# Substitutions in a nanobody against ribonuclease P protein

The target is the ribonuclease P protein component from Spirochaetaceae: MRKNLTKAEILRSKPEISIVFSSKVVYRTQGLHLRIVENDLGWSRVLFTTPRMFRGAVARNRARRHVREVYRLIKGQLRGHYDMAFVLYPGLYEFSDRFLQVETLLRRAEAIPQS

The starting nanobody, numbered sequentially along its chain, is: QVQLQESGGGLVMTGGSLRLSCAVSGRTGDIYLMAWFRQAPGKEREFVSGMPWSGTGIYSADSVKDRFTISRDKTKNTVYLQMNSLKPEDTAVYYCAAMIRYYDSESGLLRGEFYWGQGTQVTVSS

A model of the two together, with the target as the first chain:
Amino acid sequence: MRKNLTKAEILRSKPEISIVFSSKVVYRTQGLHLRIVENDLGWSRVLFTTPRMFRGAVARNRARRHVREVYRLIKGQLRGHYDMAFVLYPGLYEFSDRFLQVETLLRRAEAIPQS
Amino acid sequence: QVQLQESGGGLVMTGGSLRLSCAVSGRTGDIYLMAWFRQAPGKEREFVSGMPWSGTGIYSADSVKDRFTISRDKTKNTVYLQMNSLKPEDTAVYYCAAMIRYYDSESGLLRGEFYWGQGTQVTVSS
């Protein structure tokens, strides 16, 4: 049995999304970009999105599923409370690749402990 | 290549405990992460718990984080999954997995790949 992110954990409102995308710092790795800002809510929120050039609904849905699942595994290690936007780029990425992408960016943002 | 052999599965009552073992052999030098996955009938294989081969930290699915503990015996190259407070929904084939990182020189990309054991059945009865 697996549980989805709660509605409170989803970054949904246009003004709050805009704040996250206004950040001048973008963490980038192959296939994934992250914008991240601290919030004062007492919990973290996340958005998973794809750029226009990412064609194919099936491929986009698979990428979002993988990155969302990886985030759920790693979120317990978050050092603070953040609003996060993950932008998923296309590629032949399996679950293991998405794991490395998310972990790398969260470490570089200092949002999870260093390994 | 890395080789993985699971053991320790079986039938157990709700509330019971099991310890799974994974013997790791072959080419182990490139292992980045050891993990346990599971696959219940009619469901996709899902990540259960994992730990880096080097360093510290534990990754756990929310459904098992207070009940399952991954650990490793470096002297025997063996990874364990201690499963406590088992529930019927934990019934699945459990797989040991090793993630290898490699640099794909053709594309210039850092990639990850899981290598899998054969799986061991865990059945939790009510």
């Amino acid at each position: 049995m697996r549980k989805n992110l709660t509605k409170a954990e989803i970054l949904r409102s246009k003004p709050e999304i805009s704040i996250v995308f206004s950040s001048k710092v973008v963490y980038r790795t192959q296939g994934l970009h992250l914008r991240i800002v601290e919030n004062d809510l007492g919990w973290s929120r996340v958005l998973f999105t794809t750029p226009r050039m990412f064609r194919g609904a099936v491929a986009r849905n698979r990428a979002r599923r993988h990155v969302r699942e990886v985030y759920r595994l790693i979120k317990g290690q978050l050092r603070g409370h953040y609003d996060m936007a993950f932008v998923l780029y296309p590629g032949l990425y399996e679950f293991s690749d998405r794991f490395l992408q998310v972990e790398t960016l969260l470490r570089r943002a200092e949002a999870i402990p260093q390994s | 290549q890395v080789q993985l052999q699971e053991s320790g599965g079986g039938l157990v009552m709700t509330g019971g405990s099991l310890r799974l073992s994974c013997a790791v052999s072959g080419r182990t030098g490139d292992i980045y992460l050891m993990a346990w996955f599971r696959q219940a009938p009619g469901k996709e294989r899902e990540f259960v718990s994992g730990m880096p081969w080097s360093g510290t930290g534990i990754y756990s699915a929310d459904s098992v984080k207070d009940r399952f503990t991954i650990s490793r015996d470096k002297t025997k190259n063996t990874v364990y999954l201690q499963m406590n407070s088992l529930k019927p929904e934990d019934t699945a084939v459990y797989y040991c997995a090793a993630m290898i990182r490699y640099y794909d020189s053709e594309s210039g990309l850092l990639r990850g790949e899981f290598y899998w054991g054969q799986g061991t059945q865990v059945t939790v009865s009510s």

All structures and binding changes here are computed predictions, not laboratory measurements.

## 1. R101V, L109W and F114L

Once R101V, L109W and F114L are made in CDR3, the binder is predicted to grip the target far more loosely than the starting design does. Originally, binder R101 rests against target L100, L109 against target Q30, and F114 against target F95 and S96. The mutant has no reliable pose, and the loss cannot be assigned to any one substitution.

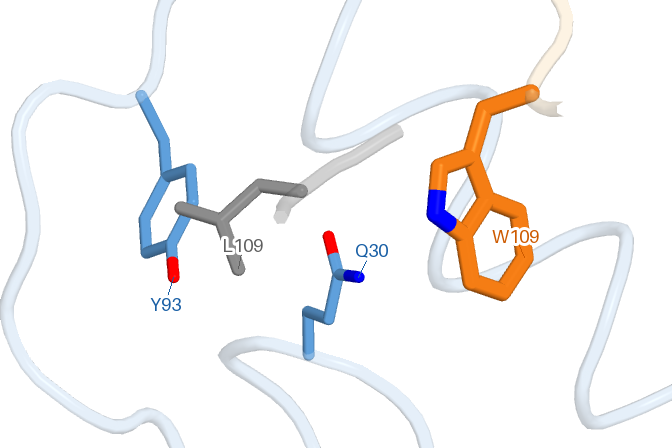
L109W near target Q30 and Y93, overlaid on the earlier pose, with the old side chain gray, the new one orange and target residues blue. Each close-up shows one of several predicted models, with close polar atoms joined by dashes; only those that persist from model to model count as bonds in the text.

## 2. G112D

The G112D mutant's predicted binding falls far below that of the starting design. The backbone of G112, in CDR3, hydrogen-bonds to target S96 and D97, whereas the mutant finds no dependable placement. Glycine probably allows this close approach, while aspartate would add bulk and a negative charge beside the acidic D97.

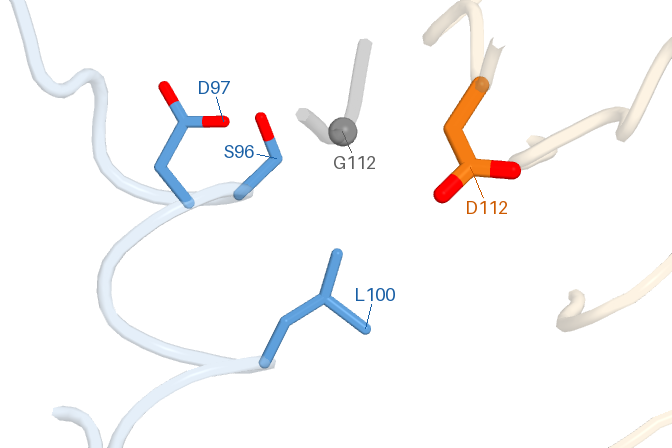
G112D overlaid on the earlier pose, with target S96, D97 and L100.

## 3. S54H, M99K and F114L

The binder bearing S54H, M99K and F114L is expected to stick far worse than the starting design. S54, in CDR2, has no steady contact to lose, but binder M99, in CDR3, lies against target S96, F99 and L100. Lysine would bring charge into that largely nonpolar patch, while leucine removes the ring beside target F95. Either could explain why no convincing complex emerges.

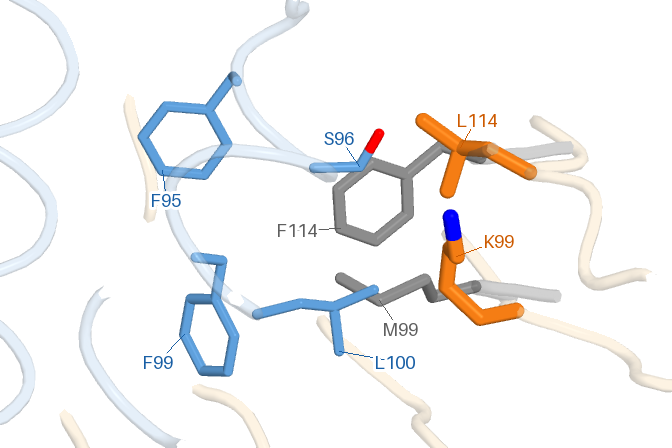
M99K and F114L overlaid on the earlier pose, with target F95, S96, F99 and L100.

## 4. I58A

With I58A in CDR2, the modelled grip is looser than the starting design's. Binder I58 hydrogen-bonds through its backbone to target Q77, which alanine only grazes. Alanine has the same backbone atoms, so the effect is probably indirect: a branched side chain may help hold them in position.

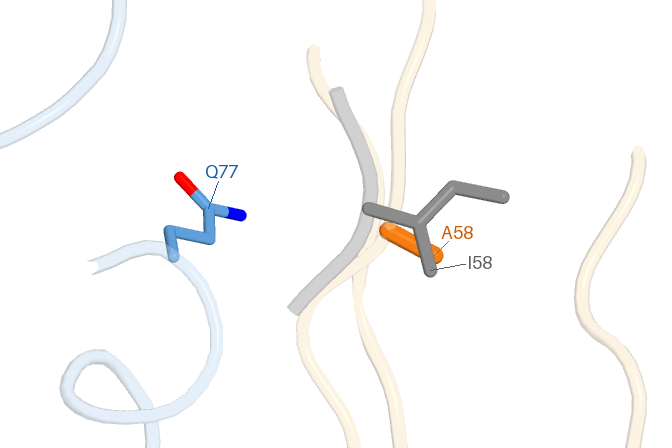
I58A beside target Q77.

## 5. P52T

The P52T mutant's computed binding parallels that of the starting design. P52, in CDR2, has no regular partner, and threonine merely brushes target E103 and R107, while binder T56 gains contact with target S115. These peripheral changes seem to matter little, and the substitution is not kept.

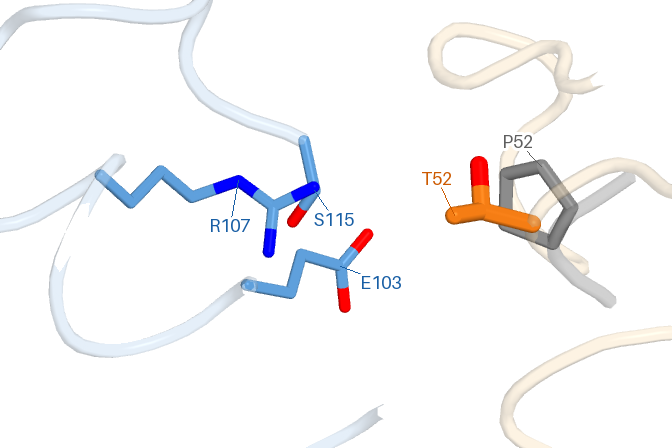
P52T with target E103, R107 and S115.

## 6. Y32H

The binder bearing Y32H in CDR1 is predicted to stick far better than the starting design. Tyrosine lies against target L100 and E103 and hydrogen-bonds to E103 and R107. Histidine keeps the L100 contact and the E103 bond but gives up R107, and binder S60 gains a backbone-to-backbone hydrogen bond with target L73.

The smaller ring may let the binder settle more closely against the target, though the contacts alone do not explain so large a gain. This mutant becomes the best design so far.

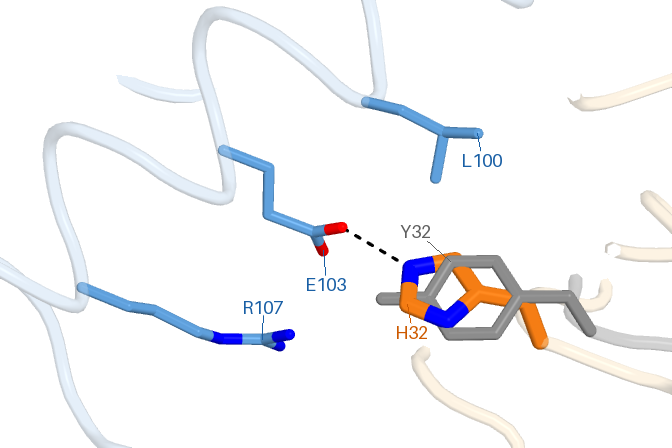
Y32H with target L100, E103 and R107.

## 7. H32Y, I58T and L109D

Once H32Y, I58T and L109D are made, the binder is expected to hold on far more loosely than the best design so far. The restored tyrosine still meets target L100 and E103, and threonine, branched like isoleucine, keeps the backbone bond to target Q77. Binder D109 retains the contact with target Q30 and adds a hydrogen bond to target Y93.

Elsewhere, binder F47 leaves target F99, binder S60 loses target L73, and binder D62 loses a salt bridge to target R72. Undoing Y32H is a plausible cause, although the other substitutions may contribute.

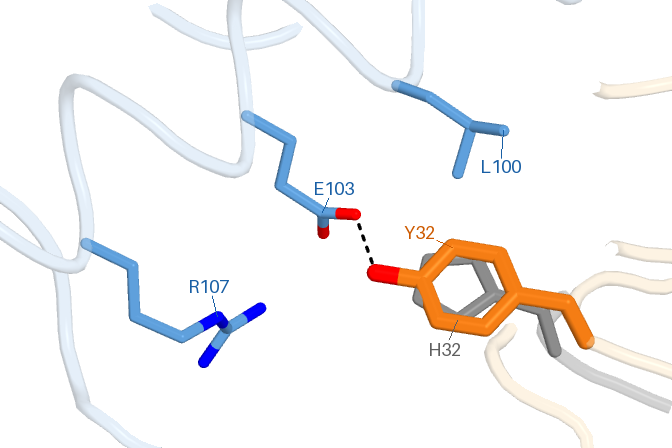
H32Y with target L100, E103 and R107.

## 8. S54N, I58T and M99D

Predicted binding for the S54N, I58T and M99D mutant lags far behind the best design so far, and its position on the target is uncertain. Binder S54 only skims target S115, and threonine at 58 has already been seen to preserve the bond to target Q77. Suspicion therefore falls on M99D, which would bury a carboxylate against target F99 and L100, but it is not tested alone.

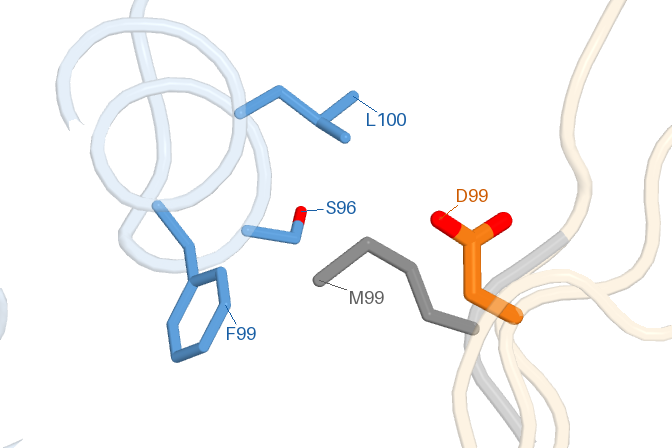
M99D overlaid on the earlier pose, with target S96, F99 and L100.

## 9. P52D, E113N and F114Q

The binder bearing P52D, E113N and F114Q is computed to stick far worse than the best design so far, with no trustworthy pose. Binder P52 and E113 have only glancing contacts, with target R107 and S96 respectively. Binder F114 sits against target F95 and S96, so exchanging its ring for a polar amide is a likely, though unproven, source of the loss.

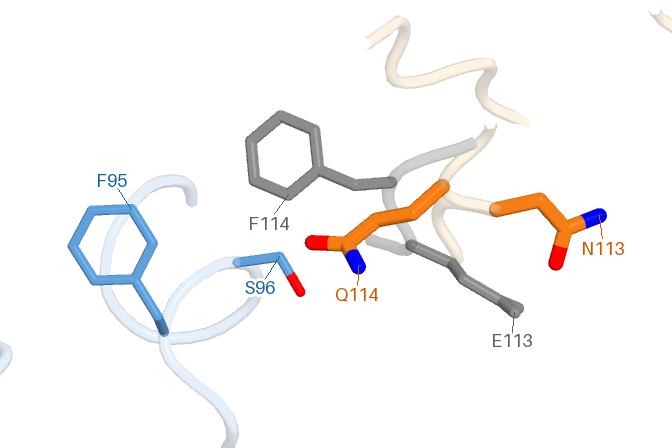
F114Q and E113N overlaid on the earlier pose, with target F95 and S96.

## 10. M99L

Once M99L is made, the binder is predicted to grip more tightly than the best design so far. Leucine keeps methionine's contacts with target S96 and L100 but no longer reaches target F99. Equally at home on a nonpolar surface and less flexible, it may fit here at a smaller cost in lost motion. M99L is carried forward alongside Y32H.

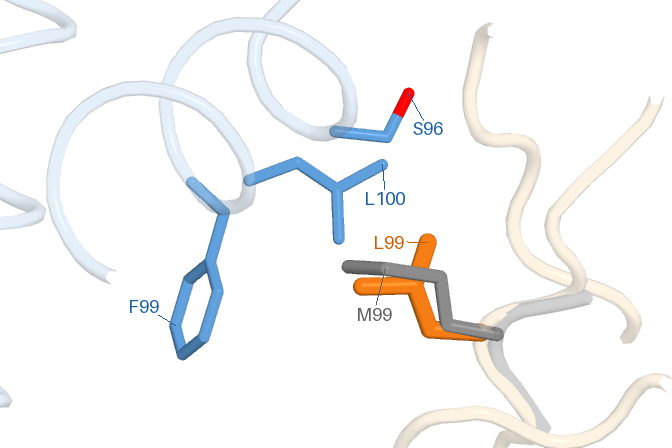
M99L with target S96, F99 and L100.

## 11. L110P

The L110P mutant's modelled binding falls far short of the best design so far. Neither leucine nor proline at this CDR3 position makes steady contact with the target, so contacts do not explain the drop. Proline restricts the backbone and, with these neighbours, may favor an unhelpful loop shape.

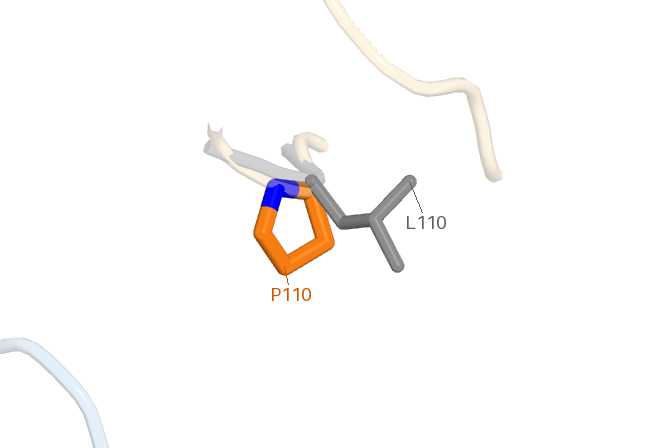
L110P, with no target residue close enough to be drawn.

## 12. P52L, L109D and L110P

The binder bearing P52L, L109D and L110P is expected to stick better than the best design so far. Binder position 52 trades a faint contact with target R107 for packing against target S115. Where binder L109 leaned on target Q30, aspartate meets T29 and hydrogen-bonds to the Q30 backbone. Binder P110 now lies against L100 and T104 on a target helix.

Binder F37, S107 and R111 gain contacts with target F95, Q30 and Y93 respectively, although the S60 bond to target L73 disappears. Since L110P fares badly alone, its effect evidently depends on its companions. Perhaps D109 anchors the loop so that proline faces the helix. All three substitutions are carried forward.

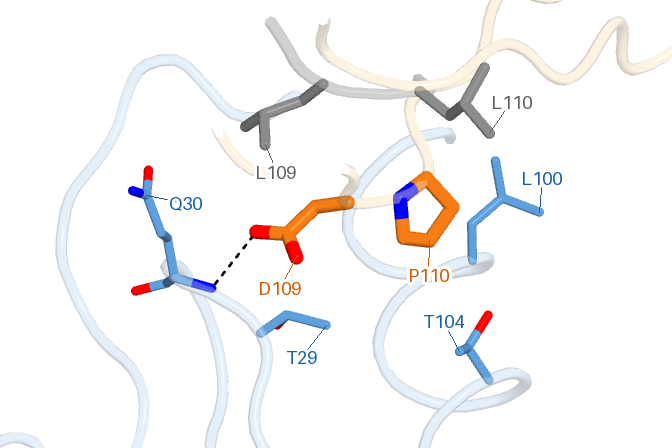
L109D and L110P with target T29, Q30, L100 and T104, the old binder overlaid on the new pose.

## 13. P110H

With P110H, the predicted grip is far looser than that of the best design so far. Histidine loses proline's contacts with target L100 and T104, and binder D109 slips off target T29. In this version of the loop, proline's compact, rigid ring appears to support its neighbour's placement as well as its own.

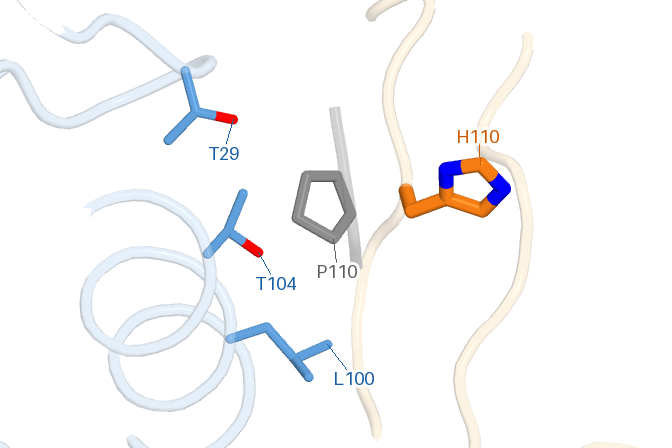
P110H with target T29, L100 and T104.

## 14. L99R

The L99R mutant is computed to underperform the best design so far by a wide margin. Binder L99 nestles against target S96 and L100, but with arginine no credible pose is found. This lone substitution supports what the lysine and aspartate mutants suggest: the site seems to need a nonpolar side chain and to tolerate charge poorly.

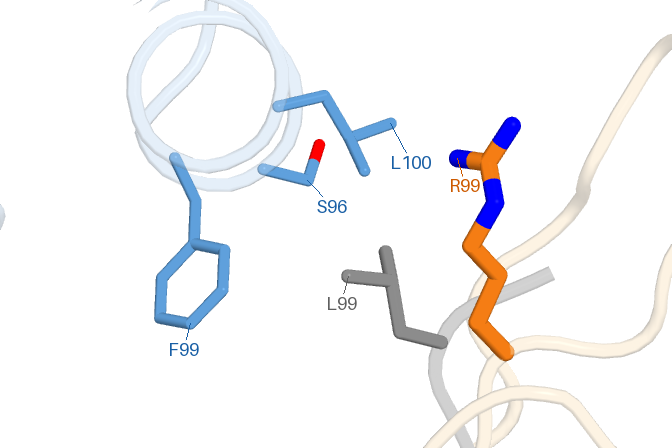
L99R overlaid on the earlier pose, with target S96, F99 and L100.

## 15. D109Y

The binder bearing D109Y is predicted to stick far worse than the best design so far. Tyrosine touches target T29 and Q30 but lacks aspartate's hydrogen bond to the Q30 backbone. Binder S107 also loses target Q30, and binder P110 lifts off target L100 and T104. The bulky ring probably displaces a loop that the short aspartate holds close.

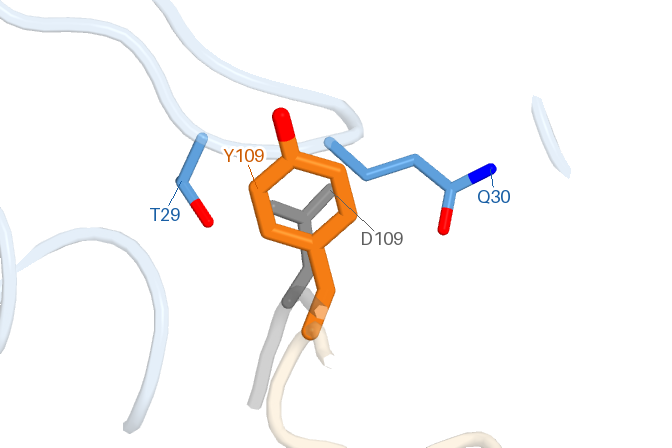
D109Y with target T29 and Q30.

## 16. G55D, R101H and R111Y

Once G55D, R101H and R111Y are made, the modelled grip is far looser than that of the best design so far. Binder position 55, in CDR2, stays clear of the target, and H101 keeps the contact with target L100.

The largest change is at binder position 111. Arginine forms a salt bridge with target D97, hydrogen-bonds to the target's L92 backbone and lies against its Y93, whereas tyrosine only skims D97 and L100. Losing this network is the likeliest cause, despite small gains elsewhere, but R111Y is not tested alone.

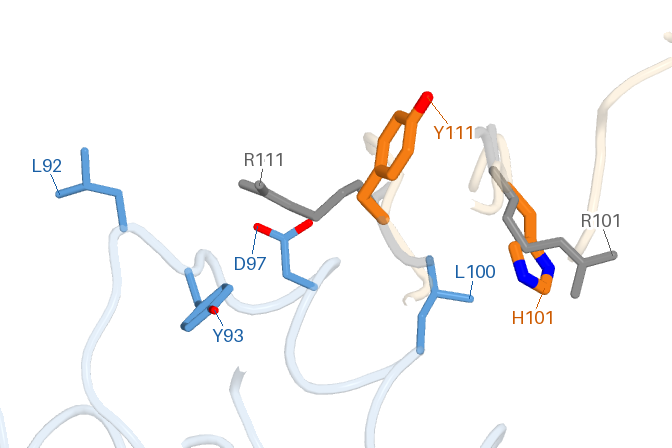
R111Y and R101H with target L92, Y93, D97 and L100.

## 17. Y59W

The Y59W mutant's expected binding is far weaker than that of the best design so far, and its pose is unresolved. Binder Y59, in CDR2, fits among target L73, I74, Q77, F99 and E103, and hydrogen-bonds to E103. Tryptophan is larger and lacks the hydroxyl, so it probably both crowds the site and forfeits that bond.

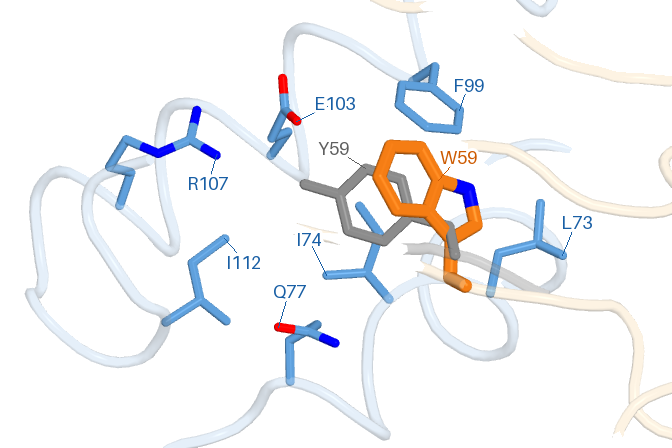
Y59W overlaid on the earlier pose, with target L73, I74, Q77, F99, E103, R107 and I112.

## What the predictions favor

The best design overall is mutant 12, carrying Y32H, P52L, M99L, L109D and L110P. It has a confidently modelled interface and is predicted to bind far better than the starting design.

Its sequence is: QVQLQESGGGLVMTGGSLRLSCAVSGRTGDIHLMAWFRQAPGKEREFVSGMLWSGTGIYSADSVKDRFTISRDKTKNTVYLQMNSLKPEDTAVYYCAALIRYYDSESGDPRGEFYWGQGTQVTVSS

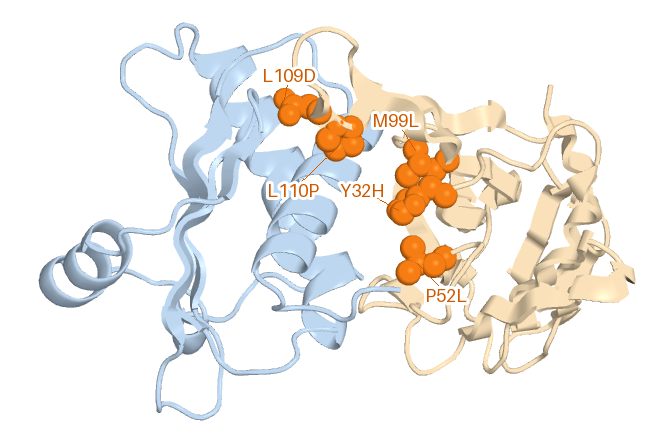
The final complex, with the target pale blue, the binder pale orange and side chains that differ from the start shown as orange spheres.

The predictions favor nonpolar cover for target F95, F99 and L100, supplied by binder L33, F37, F47, L99 and F114. Leucine does best of the residues tried at binder position 99, and every mutant that replaces F114 fares badly, though always alongside other substitutions.

Polar partners surround this core. Target E103 is best served by histidine at binder position 32 and tyrosine at 59. Target D97 pairs with binder R111 and, along with target S96, bonds to the backbone of binder G112. A branched residue at binder position 58 appears to preserve the backbone bond to target Q77. Binder D109 and P110, introduced together with L52, seat CDR3 against target T29, Q30, L100 and T104.

In the binder, the predictions argue against charge at 99, aspartate at 112, alanine at 58, tryptophan at 59, bulky rings in place of D109 or P110, and proline at 110 without its accompanying substitutions.